# Design review of a nanobody against bacterial acylphosphatase

Target, bacterial acylphosphatase: MMKRLFIKVYGKVQGVGFRYYTQQKAQQLGLKGWVRNEMDGSVEIEAEGDEMPLSELISFIKKGASPHGRVDQIEVVEKEPKENEKKFTIQY

Starting nanobody, numbered sequentially rather than by an antibody scheme: ELQLVESGGGLVQAGGSLTVSCAASGRSLSDYGMAWSRQAPGKERELVAGILLIGTTFYADTVKGRFTISRDNAKNTLYLQMNSLKPEDTAMYYCAAGKIFNLYSVRGAEYWGQGTQVTVSG

The two are predicted to dock like this:
């Protein structure tokens, strides 16, 4: 079943390669969507795919995603699938 | 409306095991992420374990490897299996539900039970 998650990550997550590692993992998992830095210092992600790949992405993020950052909090919200994205991108 | 009722708390010796339950009524818990939190006297309420709507589980570092969260959608019930209990696990245990979940805190939970007391004696 196709699911879509909005994920907001707090901590030392900007300037540490977090978006790059997240994109690489999401692509490896076959997920679609995007990752973006926010002005409040957080990273926001929307990811769409099957439940198991999404769970793996969340576990990857919880472990830190980047070896140079630190994840302090993660918020997750289920959203309606879009089913119109062809890849997982970094947005600016 | 979703109503949550915890049960199964009690007195247990250190090293022992206990399962607490959270029965949901009014709505299906399958529509929510669920979590257990706890509050010891004089301390802040803390997240213990959670399970996202998509089935991913997560645990506080202090209980990882000892506690297991699970749910039975057919019985509309959330469980917390607690093994290798320690005196510092003594607390009121609360069931929580919501559609927004923080993996590190109970911020965003919409529904709460009244709690069940777990007391671990040395």
């Amino acid at each position: 079943m196709m699911k879509r998650l909005f994920i907001k990550v707090y901590g030392k997550v900007q300037g540490v390669g977090f978006r790059y590692y997240t994109q690489q993992k999401a692509q490896q998992l076959g997920l679609k969507g995007w990752v973006r830095n926010e002005m409040d210092g957080s990273v926001e992600i929307e990811a769409e795919g099957d439940e198991m790949p999404l769970s793996e992405l969340i576990s990857f993020i919880k472990k830190g995603a980047s070896p140079h950052g630190r994840v302090d909090q993660i918020e997750v919200v289920e959203k309606e699938p879009k089913e119109n994205e062809k890849k997982f991108t970094i947005q600016y | 409306e979703l109503q949550l009722v915890e049960s199964g708390g009690g007195l247990v010796q250190a090293g022992g095991s206990l399962t607490v339950s959270c029965a949901a009524s009014g709505r299906s818990l399958s529509d929510y992420g669920m979590a257990w939190s706890r509050q010891a006297p004089g301390k802040e309420r803390e997240l213990v374990a959670g399970i996202l709507l998509i089935g991913t589980t997560f645990y506080a570092d202090t209980v990882k490897g000892r506690f297991t969260i699970s749910r039975d959608n057919a019985k509309n019930t959330l469980y917390l299996q607690m093994n290798s209990l320690k005196p510092e696990d003594t607390a009121m245990y609360y069931c929580a539900a919501g559609k927004i979940f923080n993996l590190y805190s109970v911020r965003g939970a919409e529904y709460w039970g009244q709690g069940t007391q777990v007391t671990v004696s040395g």

All structures and outcomes here were computed predictions, not laboratory measurements.

## 1. F58T and I100E

The first candidate changed the binder's F58, in CDR2, which grazed target K62, and I100, in CDR3, which rested against target V77. It ranked lower than the starting design, which remained the baseline. No reliable pose emerged. A charge beside the nonpolar V77 may have been unfavorable, though F58T could also have contributed.

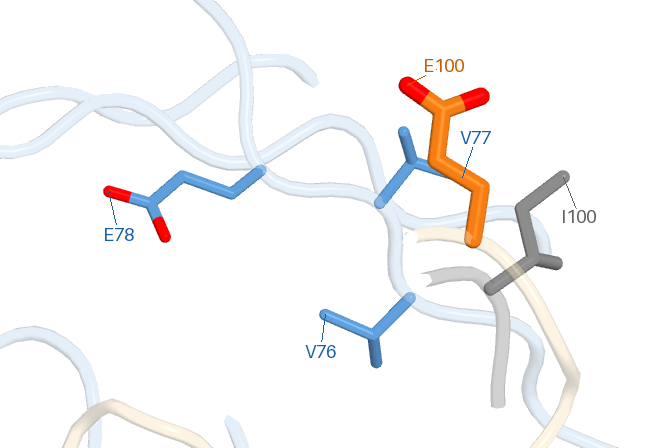
I100E overlaid on the baseline pose near target V76, V77 and E78, with the old side chain gray, the new one orange and target residues blue. The close-ups each come from a single predicted structure, whose polar contacts are dashed; the text follows the consensus of the predictions, so the two can differ.

## 2. L52Q and I100Q

Glutamine replaced both L52, which lay against target V76, and I100, the partner of target V77. The predicted effect was strongly negative. The nanobody could not be placed with confidence, possibly because polar amides were poor company for the two valines.

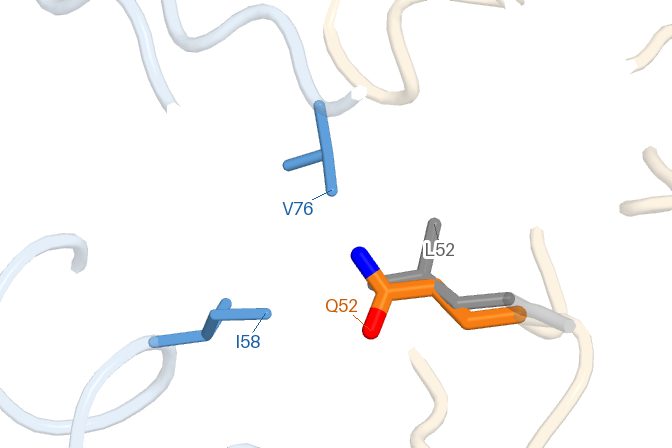
L52Q superimposed on the baseline pose, with target I58 and V76.

## 3. L53T

In CDR2, L53 leaned on target E78 and was changed to threonine. This candidate was a better predicted binder and became the baseline. T53 formed a hydrogen bond to E78, suggesting that a hydroxyl suited the carboxylate better than a hydrocarbon did. Elsewhere, binder L103 gained contact with target K62, while binder T56 lost its packing against target S55 but kept their hydrogen bond.

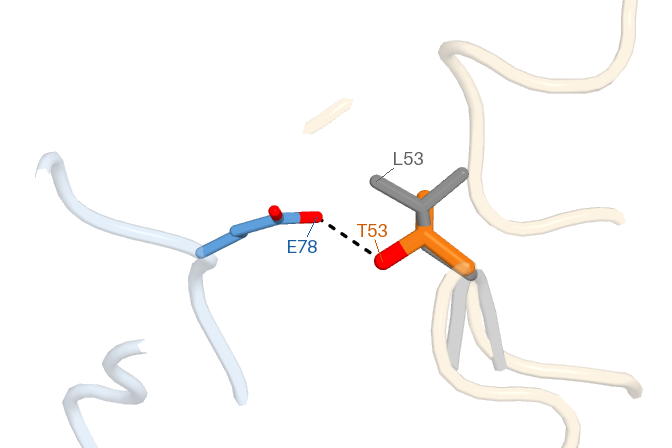
L53T beside target E78.

## 4. T56I and R107L

Hydrophobic residues replaced T56 and R107, which in the baseline were hydrogen-bonded to target S55 and Q73, respectively. The result was a large predicted loss. The pose was uncertain, and neither new side chain could form a hydrogen bond, but their separate costs were unknown.

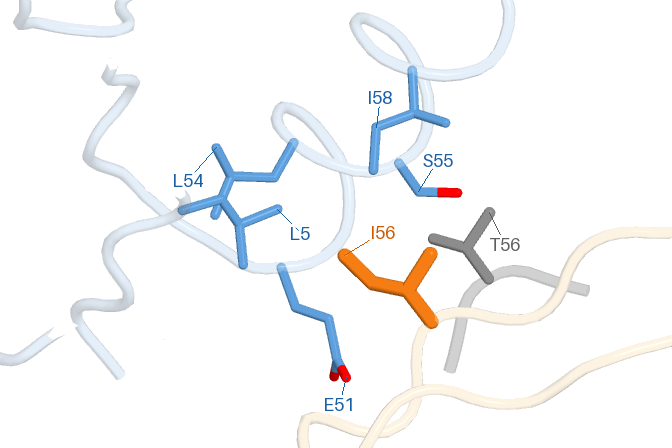
T56I among target L5, E51, L54, S55 and I58.

## 5. N102S and Y104Q

Binder N102 had a hydrogen bond to target Q73 and lay against E75, while binder Y104 spread over target K62, D72, Q73 and I74. Substituting both gave a poorer predicted binder. S102 only brushed Q73 through E75. Q104 kept contact with Q73 and hydrogen-bonded to the I74 backbone, which apparently did not make up for the smaller side chains' reduced coverage.

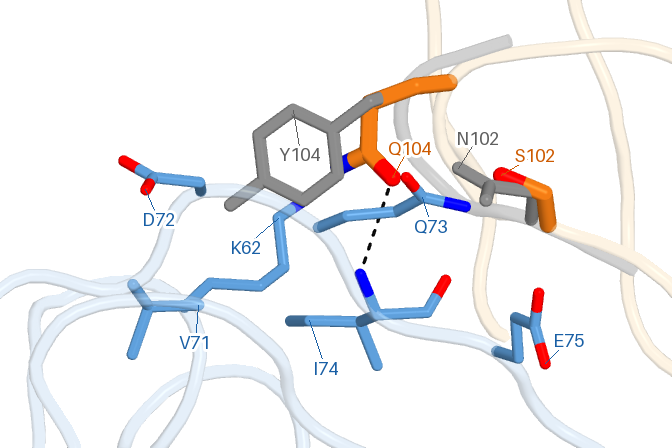
Y104Q and N102S with target K62 and V71 through E75.

## 6. L52V

This substitution shortened L52, the binder residue nestled against target V76. The candidate ranked far lower and had no dependable pose. Since valine is also hydrophobic, leucine's reach and shape probably mattered as well as its nonpolar character.

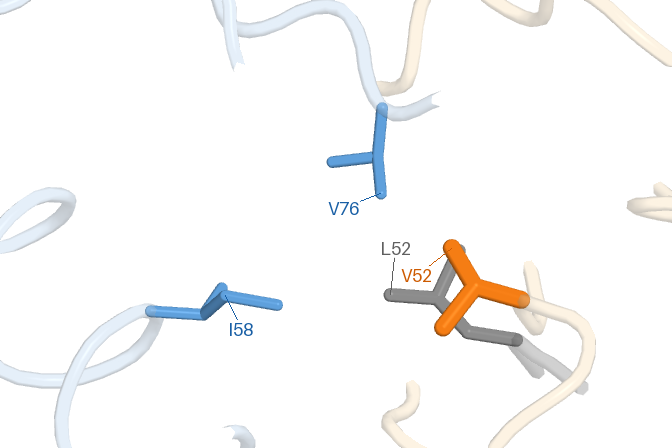
L52V near target I58 and V76.

## 7. Y59H and R107S

Of the two binder residues changed, Y59 had no consistent target contact and R107 was hydrogen-bonded to target Q73. The predicted effect was roughly neutral, and the baseline was kept. Neither H59 nor S107 engaged the target steadily. The arginine's bond therefore seemed dispensable, making T56I the likelier problem in candidate 4.

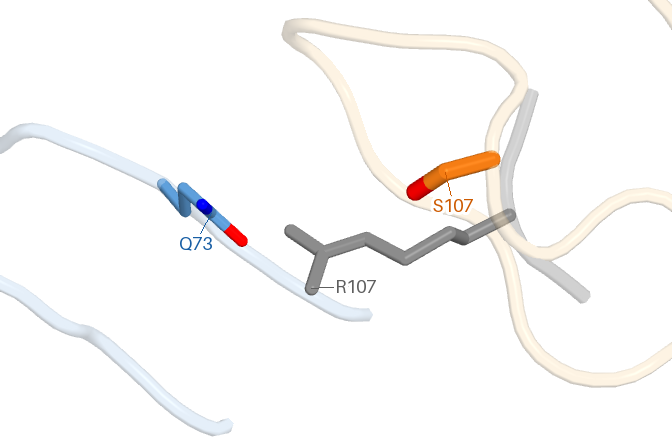
R107S with target Q73.

## 8. L103I and R107Q

Isoleucine replaced L103, which touched target K62 and I74 and shared a backbone hydrogen bond with I74; glutamine replaced R107, the partner of target Q73. This was a much poorer predicted binder, with no well-defined placement. Given the tolerance for R107S, suspicion fell on L103I, whose branch next to the backbone may have disturbed the pairing with the target strand.

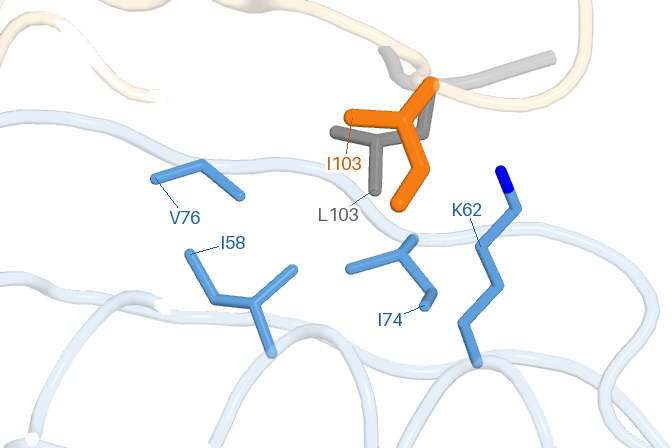
L103I among target I58, K62, I74 and V76.

## 9. I54K and F101L

Binder I54 sat among target K3, L5, E51, L54 and S55, and binder F101 made a backbone-to-backbone hydrogen bond with target V76. Together, the substitutions were predicted to destabilize the complex greatly. No trustworthy pose was found. Lysine plausibly fared badly near the target's leucines and positive K3, whereas leucine at 101 could in principle keep a backbone bond.

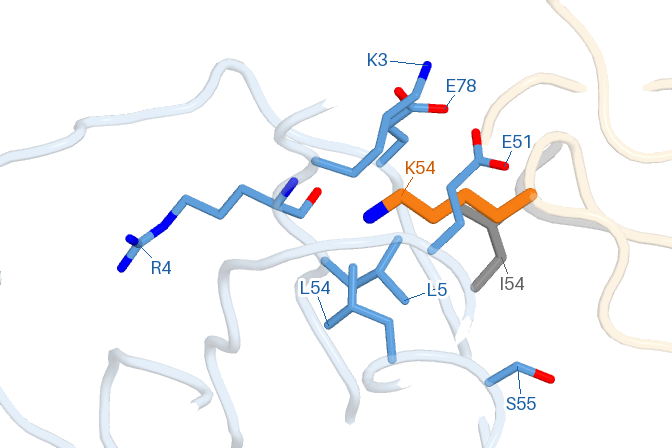
I54K overlaid on the baseline pose, near target K3, L5, E51, L54 and S55.

## 10. F101Y and Y104N

This candidate added a hydroxyl to F101, backbone-paired with target V76, and removed the Y104 ring from target K62 and D72 through I74. It ranked lower. Y101 preserved the backbone bond, and binder T53 gained packing against target E78, but N104 offered only a hydrogen bond to the D72 backbone. As in candidate 5, losing the broad aromatic surface was a likely cause.

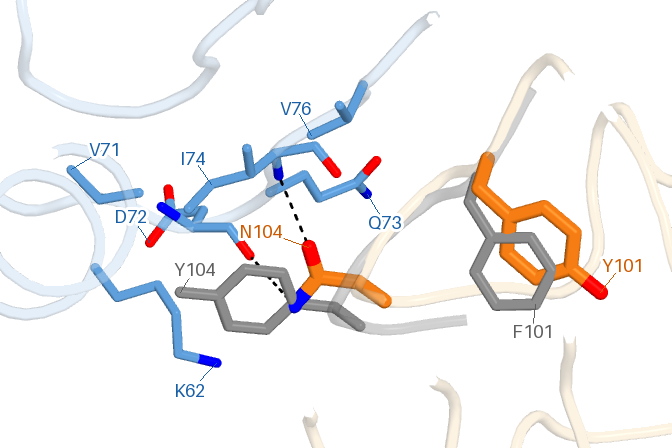
Y104N and F101Y with target K62, V71 through I74, and V76.

## 11. T56V

T56, hydrogen-bonded to target S55, became valine, which has nearly the same shape but a methyl in place of the hydroxyl. The predicted effect was negative. V56 still touched S55 but could not bond to it, which pointed to the hydroxyl as the useful feature.

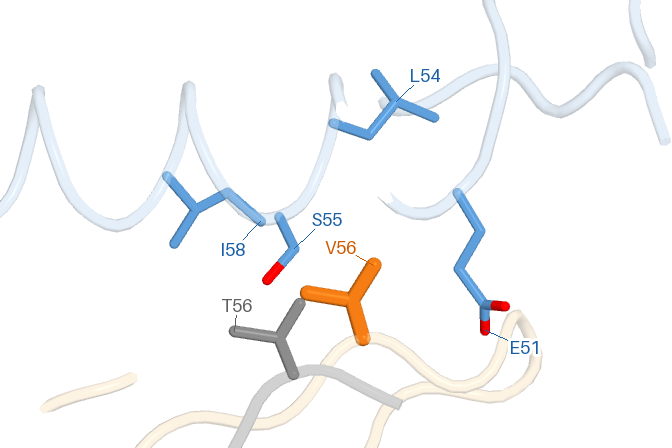
T56V beside target E51, L54, S55 and I58.

## 12. T56I and Y104V

Aliphatic residues replaced T56, bonded to target S55, and Y104, which covered target K62 and D72 through I74. A large predicted loss followed, and the binding pose was unresolved. Giving up the threonine hydroxyl and the aromatic ring together probably compounded two costs.

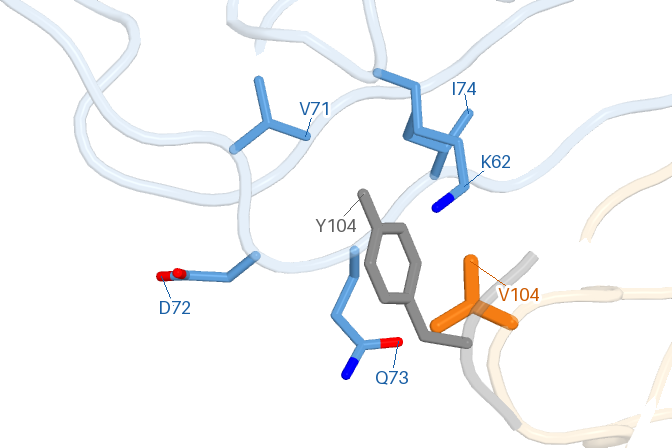
Y104V superimposed on the baseline pose, with target K62 and V71 through I74.

## 13. I100M and F101L

Two CDR3 neighbors changed: I100, which rested on target V77, and F101, backbone-paired with target V76. The candidate ranked far higher, and both substitutions joined L53T in the baseline. M100 reached target E75 as well as V77, while L101 kept the backbone bond. Methionine's longer, flexible chain may have fitted the strand better, although neither substitution was tested alone.

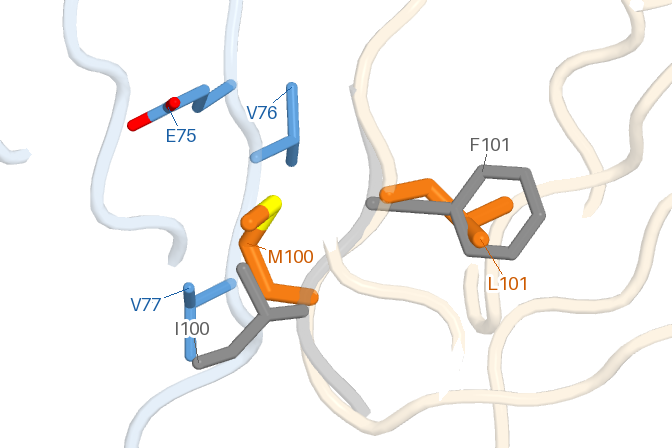
I100M and F101L along target E75, V76 and V77.

## 14. L103R

Arginine replaced L103, which lay against target K62 and I74 and was backbone-paired with the latter. The substitution was predicted to destabilize the complex severely, leaving no convincing pose. Repulsion from K62 may have contributed, but candidate 8 suggested that this site was also sensitive to shape.

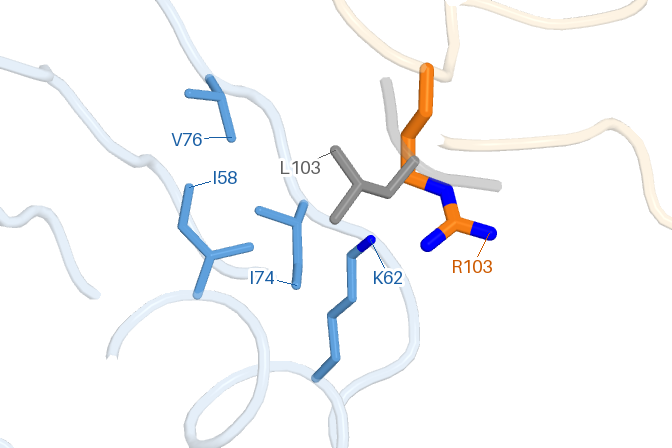
L103R with target I58, K62, I74 and V76.

## 15. G98S and L101I

Binder G98 had no lasting target contact, and L101 held target V76 through the backbone. Changing both produced a predicted gain, and this candidate became the baseline. S98 also lacked a steady contact and I101 kept the same bond, so the contacts did not explain the gain. A less flexible CDR3 was one possibility.

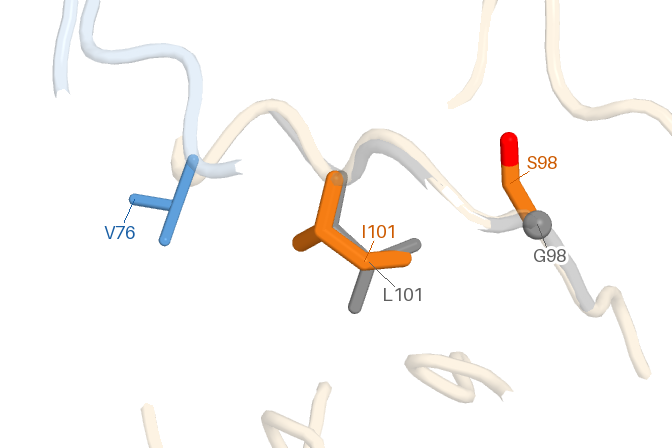
L101I and G98S with target V76.

## 16. K99W and N102L

Tryptophan replaced K99, which skimmed target V76 through E78, and leucine replaced N102, which hydrogen-bonded to target Q73 and touched E75. The candidate ranked far below the baseline and was not carried forward. Its pose was unreliable; added bulk at 99, the lost amide at 102, or both could have been responsible.

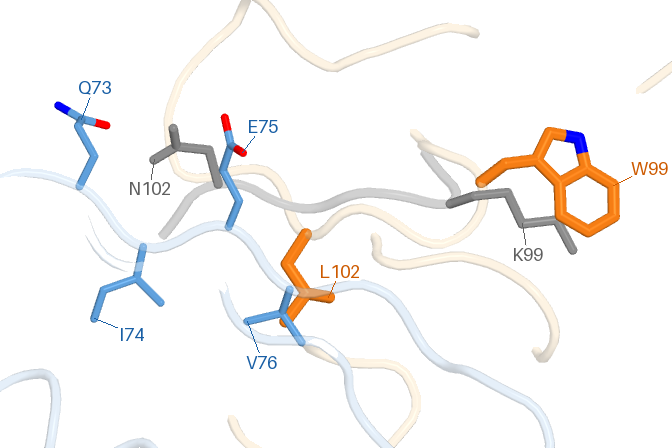
N102L and K99W overlaid on the baseline pose, along target Q73 through V76.

## The final design and what the target favored

Candidate 15 was the best overall and a far better predicted binder than the start, from which it differed by L53T, G98S, I100M and F101I. Its interface was modelled with confidence.

Final sequence: ELQLVESGGGLVQAGGSLTVSCAASGRSLSDYGMAWSRQAPGKERELVAGILTIGTTFYADTVKGRFTISRDNAKNTLYLQMNSLKPEDTAMYYCAASKMINLYSVRGAEYWGQGTQVTVSG

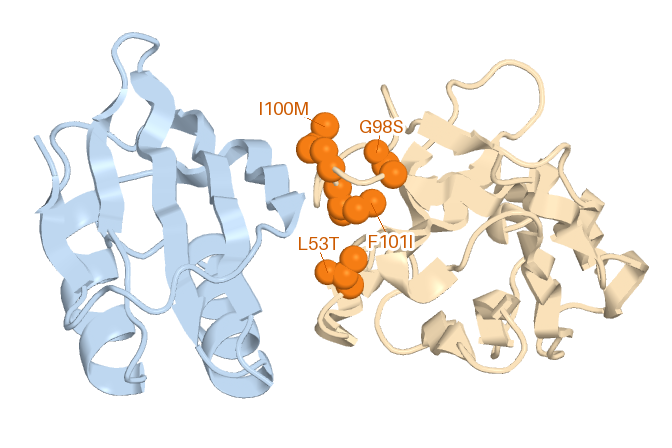
The final complex, with the target pale blue, the binder pale orange and side chains that differ from the start as orange spheres.

The predictions favored a CDR3 running along the target strand from D72 to V77, with backbone hydrogen bonds from binder 101 to target V76 and from binder 103 to target I74. Position 101 kept its bond with several side chains, and the best combination was serine at 98, methionine at 100 and isoleucine at 101. The leading designs also retained an amide at 102 for target Q73, leucine at 103 against target K62 and I74, and a broad aromatic ring at 104.

In CDR2, the predictions favored leucine at 52 against target V76, a hydrophobic residue at 54 beside target L5 and L54, and small hydroxyl-bearing side chains at 53 and 56 for target E78 and S55. Binder positions 59 and 107 appeared to matter little.

Single substitutions argued against shortening 52, removing the hydroxyl at 56 and placing arginine at 103. Less certainly, because the evidence came from paired substitutions, the predictions also disfavored charge at 54, bulk at 99, polar or acidic residues at 100, loss of the amide at 102, isoleucine at 103 and smaller, nonaromatic residues at 104.